The target is the archaeal cell division protein SepF: MVANSPQMRRIPDEQFFDLRNWSADKAEDYGEKASMLVHTMMLSKAEQVNQITTELHDGNIILIDFTPLTSDQETLHKILAELERAVADVDGDLVGVSQKWIVITPKSVRVSRKKLAL

The starting binder is a nanobody: QVQLQESGGGLVQAGGSLRLSCAASGFTISDYHMGWYRQAPGKEREFVAWILISGWTLYADSVKGRFTISRDNAKNTVYLQMNSLKPEDTAVYYCARDDGTGGGDYEYWGQGTQVTVSS

Backbone model:
């Protein structure tokens, strides 16, 4: 008999259809095994870079909203330089999607520089 | 012996365009973060645009959508294409290279090129 932990799923944004809800209290309690996660986060402090680096080394994609730092160009520049090094260390990719978002990816994942037409 | 030489400034009417060039010598531009800054009379020097080692570009809010930074690694030259120019864009424009640490401290600066936008 295989015991399954309950999984709470959440409704995704308007571009996705999600039949499942996620439980926030058990990140490792996966009713399924994803080969890769896509994380989103808001970047406001240099201390957060270590968490981003950890997720990158775990083979995950991170979408970063750096809007909180747009008024602090020195801190933003330093953090972006650190992220560039972290991405290079894993042979990943780093691309700005807009002036407020970046995508960083692990090994074997590349972000196309060609935008698809909408 | 690191040198940065800006060119392409001048007088232009509002709504016009200019392309600035920054010829670099003594280093390879793709190994460093490169940037454009500007300083208007009586004001502090301000960030305009960056091109990071990865090729990613960022812009100050005041120029976003109008200015484009680029580089030509074969010519070891950084460019700033300036469109839809406004009188408030009047300034001396400086090309800059970071200090090699990537930490956002720009160590080498060109002499600057004057851009004057008349109404």

Numbering runs sequentially along each chain, with no antibody scheme. The site is a SepF helix carrying Gln73, His77, Leu80, Glu84 and Arg85, beside a largely nonpolar patch formed by loop residue Phe66 and strand residues Leu94, Gly96 and Ile102. The binder's CDR2 spans helix and patch, while CDR1, CDR3 and framework residue Phe47 meet the helix. All structures and binding effects here are computed, and would need experiments to confirm them.

## Round 1: His33 to Ser

The His33 to Ser variant, modelled with the target, is seemingly a stronger binder. In CDR1, histidine rests against the target's His77 and Ala81, whereas serine only grazes His77 and Glu84. Removing the ring may let neighbouring binder residues settle against the helix. Ser33 is carried forward.

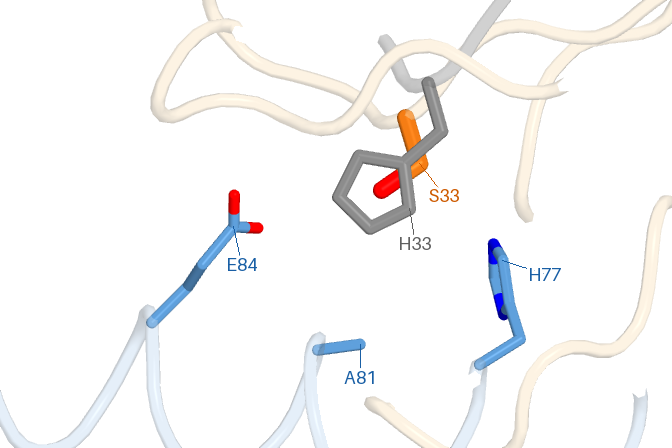
His33 to Ser, with the old side chain gray, the new one orange, and target residues His77, Ala81 and Glu84 blue. Each close-up shows one of several predicted models, with close polar atoms joined by dashes; only those that persist from model to model count as bonds in the text.

## Round 2: Gly100 to Ile

The predicted affinity conferred by Gly100 to Ile trails that of the running best by a wide margin. This CDR3 glycine has no consistent target contact, yet with isoleucine the binder cannot be placed reliably. The loop may need glycine's flexibility or small size, and Gly100 stays.

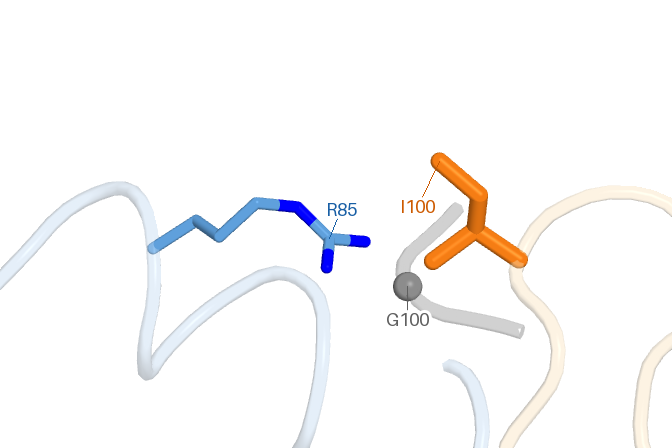
Gly100 to Ile, laid onto the earlier pose, beside target Arg85.

## Round 3: Ser33 to Thr

The binder bearing Ser33 to Thr is predicted to engage the target far less tightly than the running best does. Serine's light touch on the target's His77 and Glu84 gives way to an uncertain binding mode. Since the larger histidine is accommodated, branching near the backbone is a likelier problem than size alone. Ser33 remains.

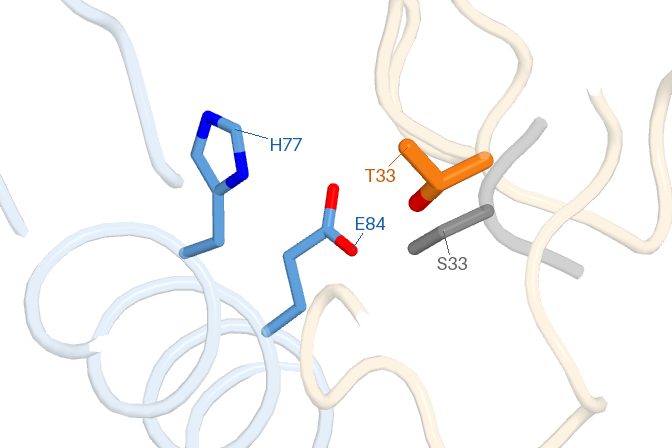
Ser33 to Thr near target His77 and Glu84.

## Round 4: Gly104 to Val

Gly104 to Val appears to impair modelled binding. This CDR3 glycine brushes the target's His77 and Lys78, and valine brushes only His77. The cost may arise elsewhere: binder Tyr106 loses its hydrogen bond and packing with His77, and binder Ser54 stops packing against target Glu84. Binder Phe47 gains contact with His77, but the substitution is dropped.

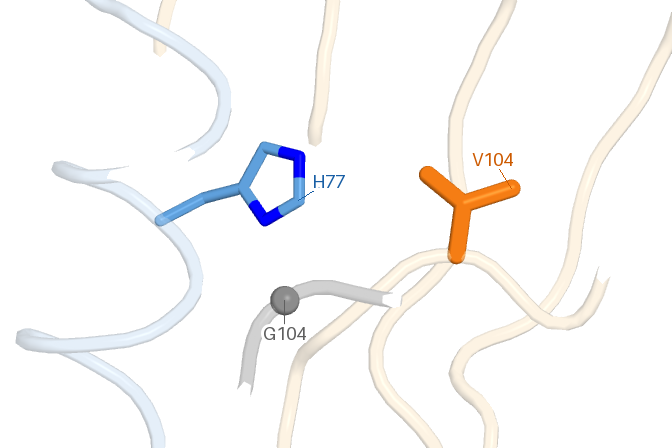
Gly104 to Val near target His77, with the old binder laid onto the new pose.

## Round 5: Leu58 to Ile

With Leu58 to Ile, predicted affinity falls sharply. In CDR2, leucine lies against Leu76, His77 and Leu80 of the target helix, while the isoleucine variant finds no dependable placement. The two side chains are similarly hydrophobic, which suggests that shape matters here. Leu58 is kept.

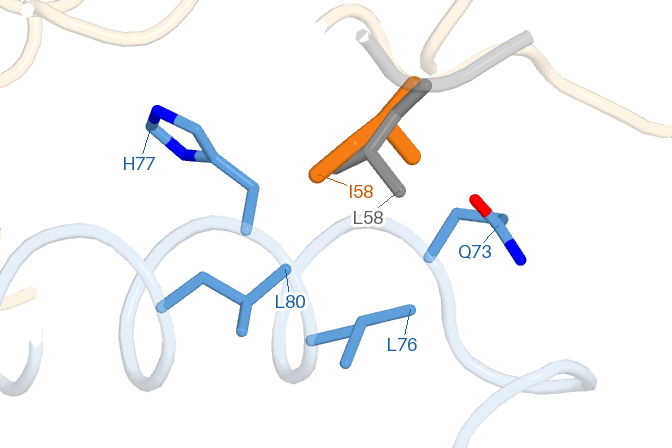
Leu58 to Ile among target Gln73, Leu76, His77 and Leu80.

## Round 6: Leu52 to Ile

The computed affinity of the Leu52 to Ile variant, set against the running best, comes out far behind. This CDR2 leucine fits against the target's His77, Leu80 and Glu84, and with isoleucine the complex becomes uncertain. Moving the branch toward the backbone may crowd the loop or spoil its fit to the helix. Leu52 stays.

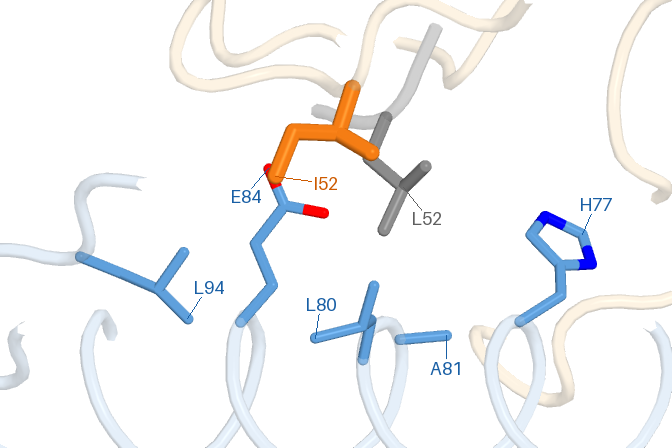
Leu52 to Ile with target His77, Leu80, Ala81, Glu84 and Leu94.

## Round 7: Trp56 to Val

Modelled in complex with the target, the Trp56 to Val variant is seemingly a stronger binder. The CDR2 tryptophan covers the target's Phe66, Leu80, Val95, Gly96 and Ile102. Valine only skims Leu80, Leu94, Gly96 and Ile102, but binder Ser54 now reaches target Leu94. The bulky ring may hold the loop away from the strand, so extensive contact need not mean a good fit. Val56 joins the running best.

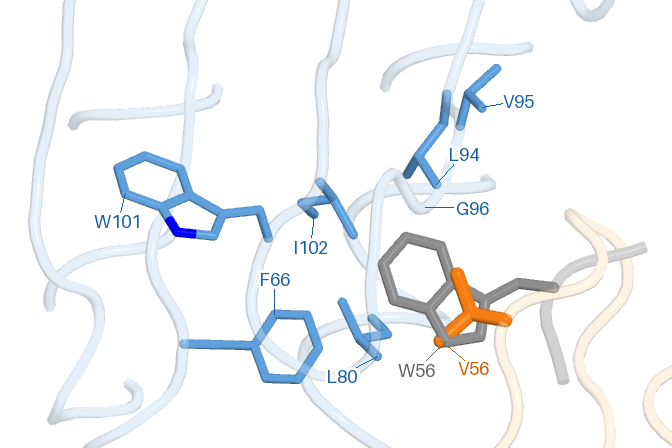
Trp56 to Val facing target Phe66, Leu80, Leu94, Val95, Gly96 and Ile102.

## Round 8: Val56 to Ile

The predicted affinity conferred by Val56 to Ile exceeds that of the running best. One extra carbon turns glancing contact into packing against the target's Phe66, Leu80, Gly96 and Ile102. The backbones of binder Gly55 and Thr57 also gain hydrogen bonds to target Gln99, although binder Phe47 leaves target Gln73. Isoleucine seems to fill the nonpolar patch while letting the loop lie close, and it is carried forward.

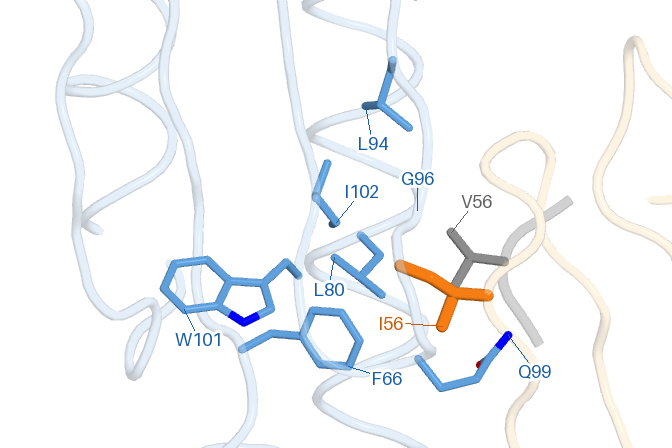
Val56 to Ile with target Phe66, Leu80, Gly96, Gln99 and Ile102.

## Round 9: Leu58 to Ser

The binder bearing Leu58 to Ser is expected to hold the target much less tightly than the running best does. Leucine now sits against the target's Gln73, Leu76 and His77, and serine yields no trustworthy arrangement of the complex. A short polar group probably cannot replace that packing, so leucine remains.

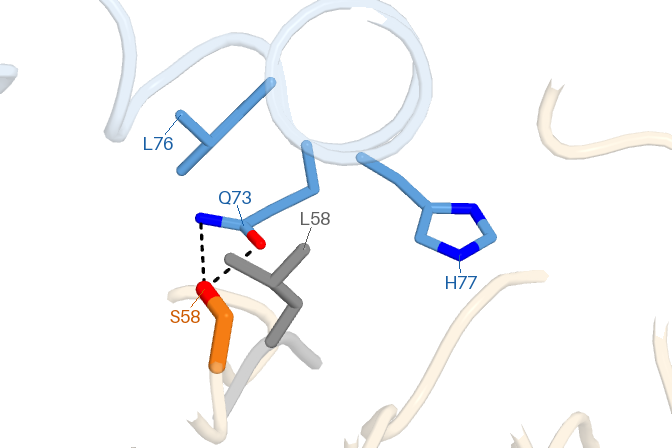
Leu58 to Ser beside target Gln73, Leu76 and His77.

## Round 10: Leu52 to Ile

Leu52 to Ile, now tested alongside Ile56, appears to impair predicted binding severely. Leucine contacts the target's His77 and Leu80, while isoleucine again leaves the binder's position unresolved. The preference evidently survives the change at nearby position 56, and Leu52 is retained.

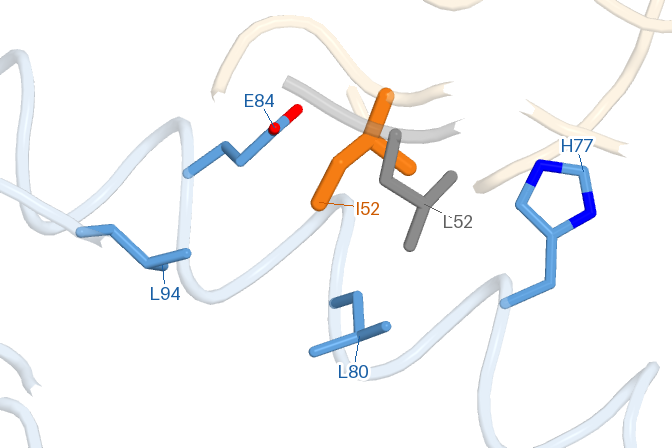
Leu52 to Ile near target His77, Leu80, Glu84 and Leu94.

## Round 11: Ile56 to Tyr

With Ile56 to Tyr, computed affinity falls steeply. Tyrosine keeps the contacts with target Phe66, Leu80, Gly96 and Ile102 and adds a hydrogen bond to the Ser98 backbone. However, binder Ser54 loses its packing against target Val95 and its backbone pairing with Gly96, and binder Phe47 leaves target Glu74. As with tryptophan, an aromatic ring may prop the loop off the strand. Ile56 stays.

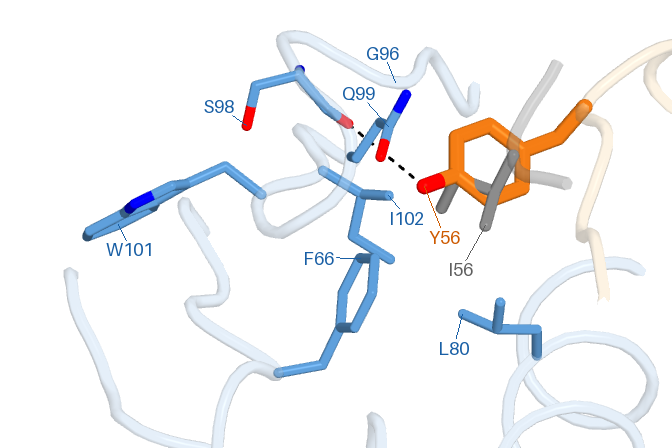
Ile56 to Tyr with target Phe66, Leu80, Gly96, Ser98 and Ile102.

## Round 12: Ile53 to Arg

Set against the running best, the Ile53 to Arg variant comes out behind in predicted affinity. This CDR2 isoleucine leans on target Glu84 and hydrogen bonds to it through the backbone. Arginine makes only faint contact with Glu84 and target Ala88, so a nearby opposite charge does not guarantee a salt bridge. Ile53 is kept.

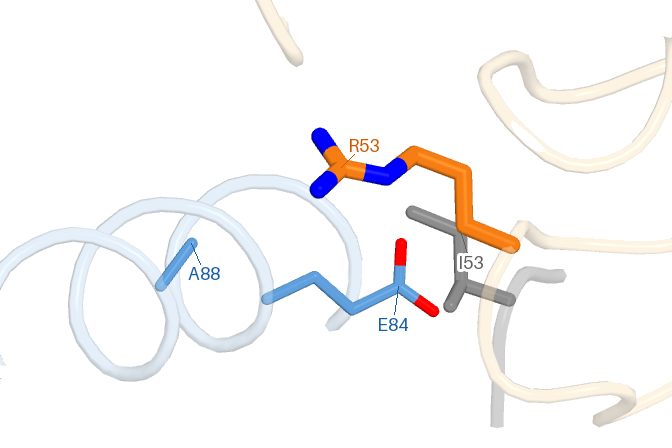
Ile53 to Arg beside target Glu84 and Ala88.

## Round 13: Gly102 to Tyr

The Gly102 to Tyr variant, as modelled, is seemingly a far weaker binder. This CDR3 glycine shares a backbone-to-backbone hydrogen bond with target Glu82, and with tyrosine no convincing complex emerges. Such a close approach probably leaves little room for a side chain. The binder keeps Gly102.

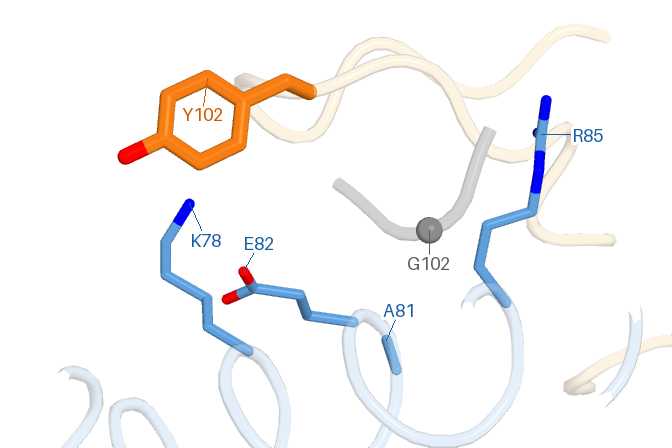
Gly102 to Tyr, laid onto the earlier pose, with target Lys78, Ala81, Glu82 and Arg85.

## Round 14: Leu58 to Asn

The affinity computed for Leu58 to Asn lags far behind that of the running best. Of leucine's target partners Gln73, Leu76 and His77, asparagine keeps only Leu76, while adding a hydrogen bond to the Thr70 backbone. Binder Phe47 and Trp50 trade target Glu74 for Gln73, and binder Ile53 loses packing against target Glu84. The new polar bonds seem a poor exchange for leucine's fit, and Leu58 stays.

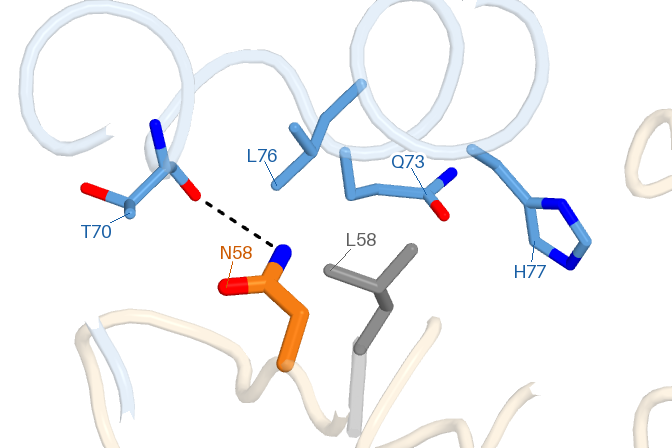
Leu58 to Asn among target Thr70, Gln73, Leu76 and His77.

## Round 15: Tyr106 to Lys

The binder bearing Tyr106 to Lys is predicted to engage SepF far less tightly than the running best does. The CDR3 tyrosine offers target His77 both packing and a hydrogen bond, whereas lysine finds no lasting partner. Binder Trp50 also loses contact with target Glu74, and binder Gly102 its bond to target Glu82, suggesting that the ring helps seat the wider interface. Tyr106 remains.

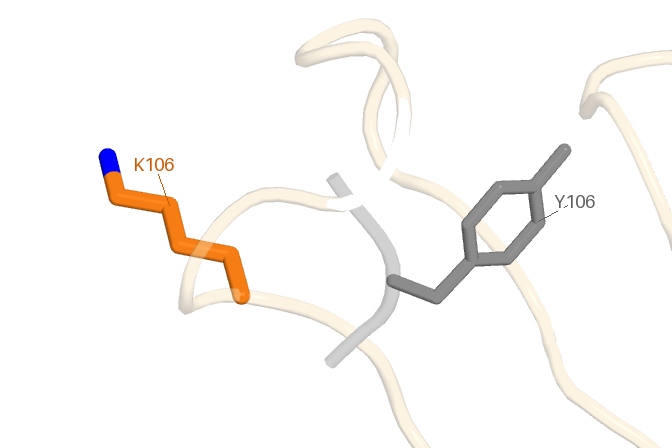
Tyr106 to Lys, with the old binder laid onto the new pose and no target residue close enough to draw.

## Round 16: Gly102 to Pro

Gly102 to Pro appears to weaken modelled binding greatly. Proline touches target Glu82 but loses the backbone hydrogen bond, plausibly because it lacks an amide hydrogen and restricts the loop. CDR2 also changes: Trp50 gains a hydrogen bond to target His77 but leaves target Glu74, Leu52 leaves His77, and Ser54 loses its bond to target Gly96. Taken with the tyrosine result, this suggests a need for a small, flexible residue. Glycine stays.

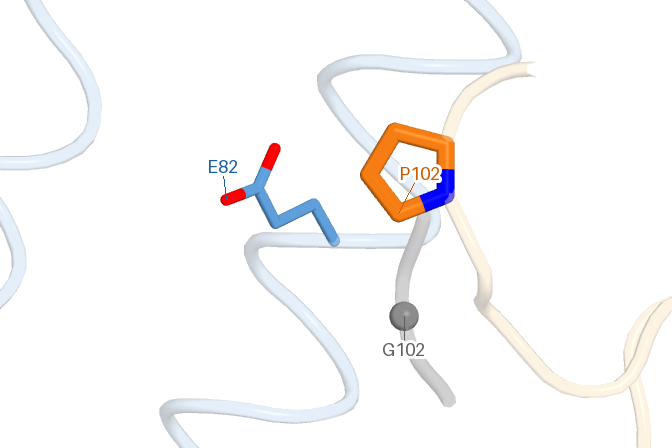
Gly102 to Pro beside target Glu82, with the old binder laid onto the new pose.

## Round 17: Ser54 to Arg

With Ser54 to Arg, predicted affinity drops a long way. Serine links the target's helix and strand, hydrogen bonding to Glu84, nestling against Leu94 and Val95, and pairing backbones with Gly96. Arginine keeps a backbone bond to Glu84 and forms a salt bridge with target Asp93, but gives up serine's strand contacts and approaches the like charge of target Arg113. Among other rearrangements, binder Gly55 loses its bond to target Gln99. The salt bridge apparently cannot repay these costs, so Ser54 is retained.

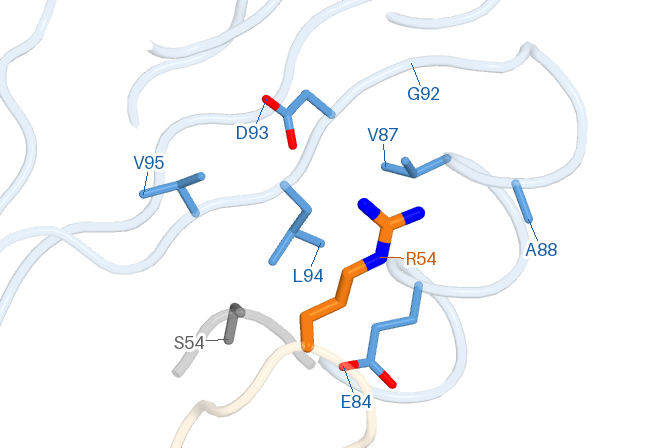
Ser54 to Arg with target Glu84, Asp93, Leu94 and Val95.

## Round 18: Leu58 to Tyr

The predicted affinity of the Leu58 to Tyr variant comes out far behind the running best. Tyrosine lies against the target's Thr70, Gln73 and Leu76 and bonds to the Thr70 backbone, but the binder shifts. Its Ser33 gains a hydrogen bond to target His77, its Phe47 and Trp50 move from target Glu74 to Gln73, and its Ile53 loses packing against target Glu84. As with asparagine, reaching Thr70 may draw the binder out of a better fit. Leu58 stays.

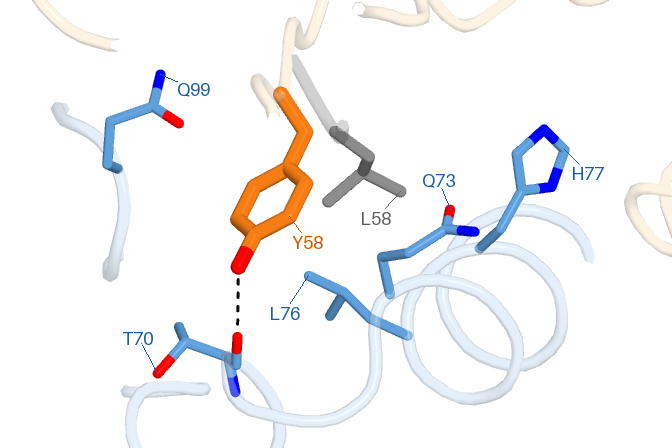
Leu58 to Tyr with target Thr70, Gln73, Leu76, His77 and Gln99.

## The final design and what SepF wants

The overall best is the round 8 design, which carries His33 to Ser and Trp56 to Ile, the latter reached through valine. It is predicted to bind far better than the starting nanobody, with a confidently modelled interface.

Its sequence is: QVQLQESGGGLVQAGGSLRLSCAASGFTISDYSMGWYRQAPGKEREFVAWILISGITLYADSVKGRFTISRDNAKNTVYLQMNSLKPEDTAVYYCARDDGTGGGDYEYWGQGTQVTVSS

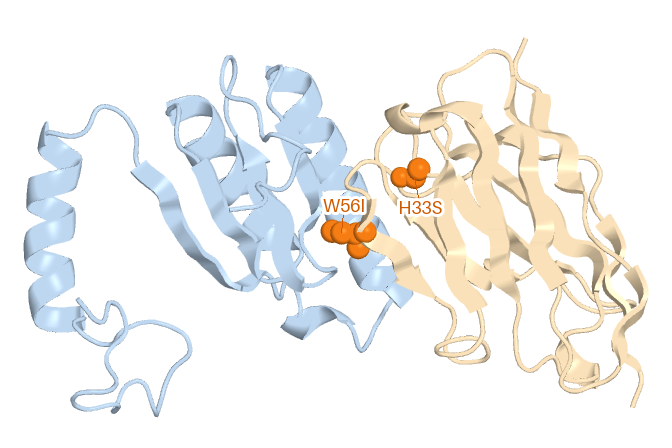
The final complex, with SepF pale blue, the binder pale orange, and the binder's Ser33 and Ile56 side chains as orange spheres.

The predictions favor a CDR2 that lies close against both helix and strand. At binder position 56, a medium aliphatic side chain suits the patch around target Phe66, Leu80 and Ile102, with isoleucine ahead of valine and both aromatic residues tried. Binder Ser54 supplies a small hydrogen bonding group for target Glu84, and the surrounding backbone bonds to the target's Glu84, Gly96 and Gln99. Along the helix, the preferred binder residues are Leu52, Ile53 and Leu58, with a small, unbranched serine at 33. Binder Phe47 and Trp50 add aromatic packing, though neither is varied here.

In CDR3, the predictions favor Tyr106 against target His77 and glycines at 100, 102 and 104, which probably let the backbone approach the target's Glu82 and Arg85. They argue against adding bulk or rigidity at those glycines, using side chains branched next to the backbone at binder positions 33, 52 or 58, and placing long, positively charged residues at 53, 54 or 106. Above all, they disfavor gaining a hydrogen bond or salt bridge at the expense of close packing and backbone pairing.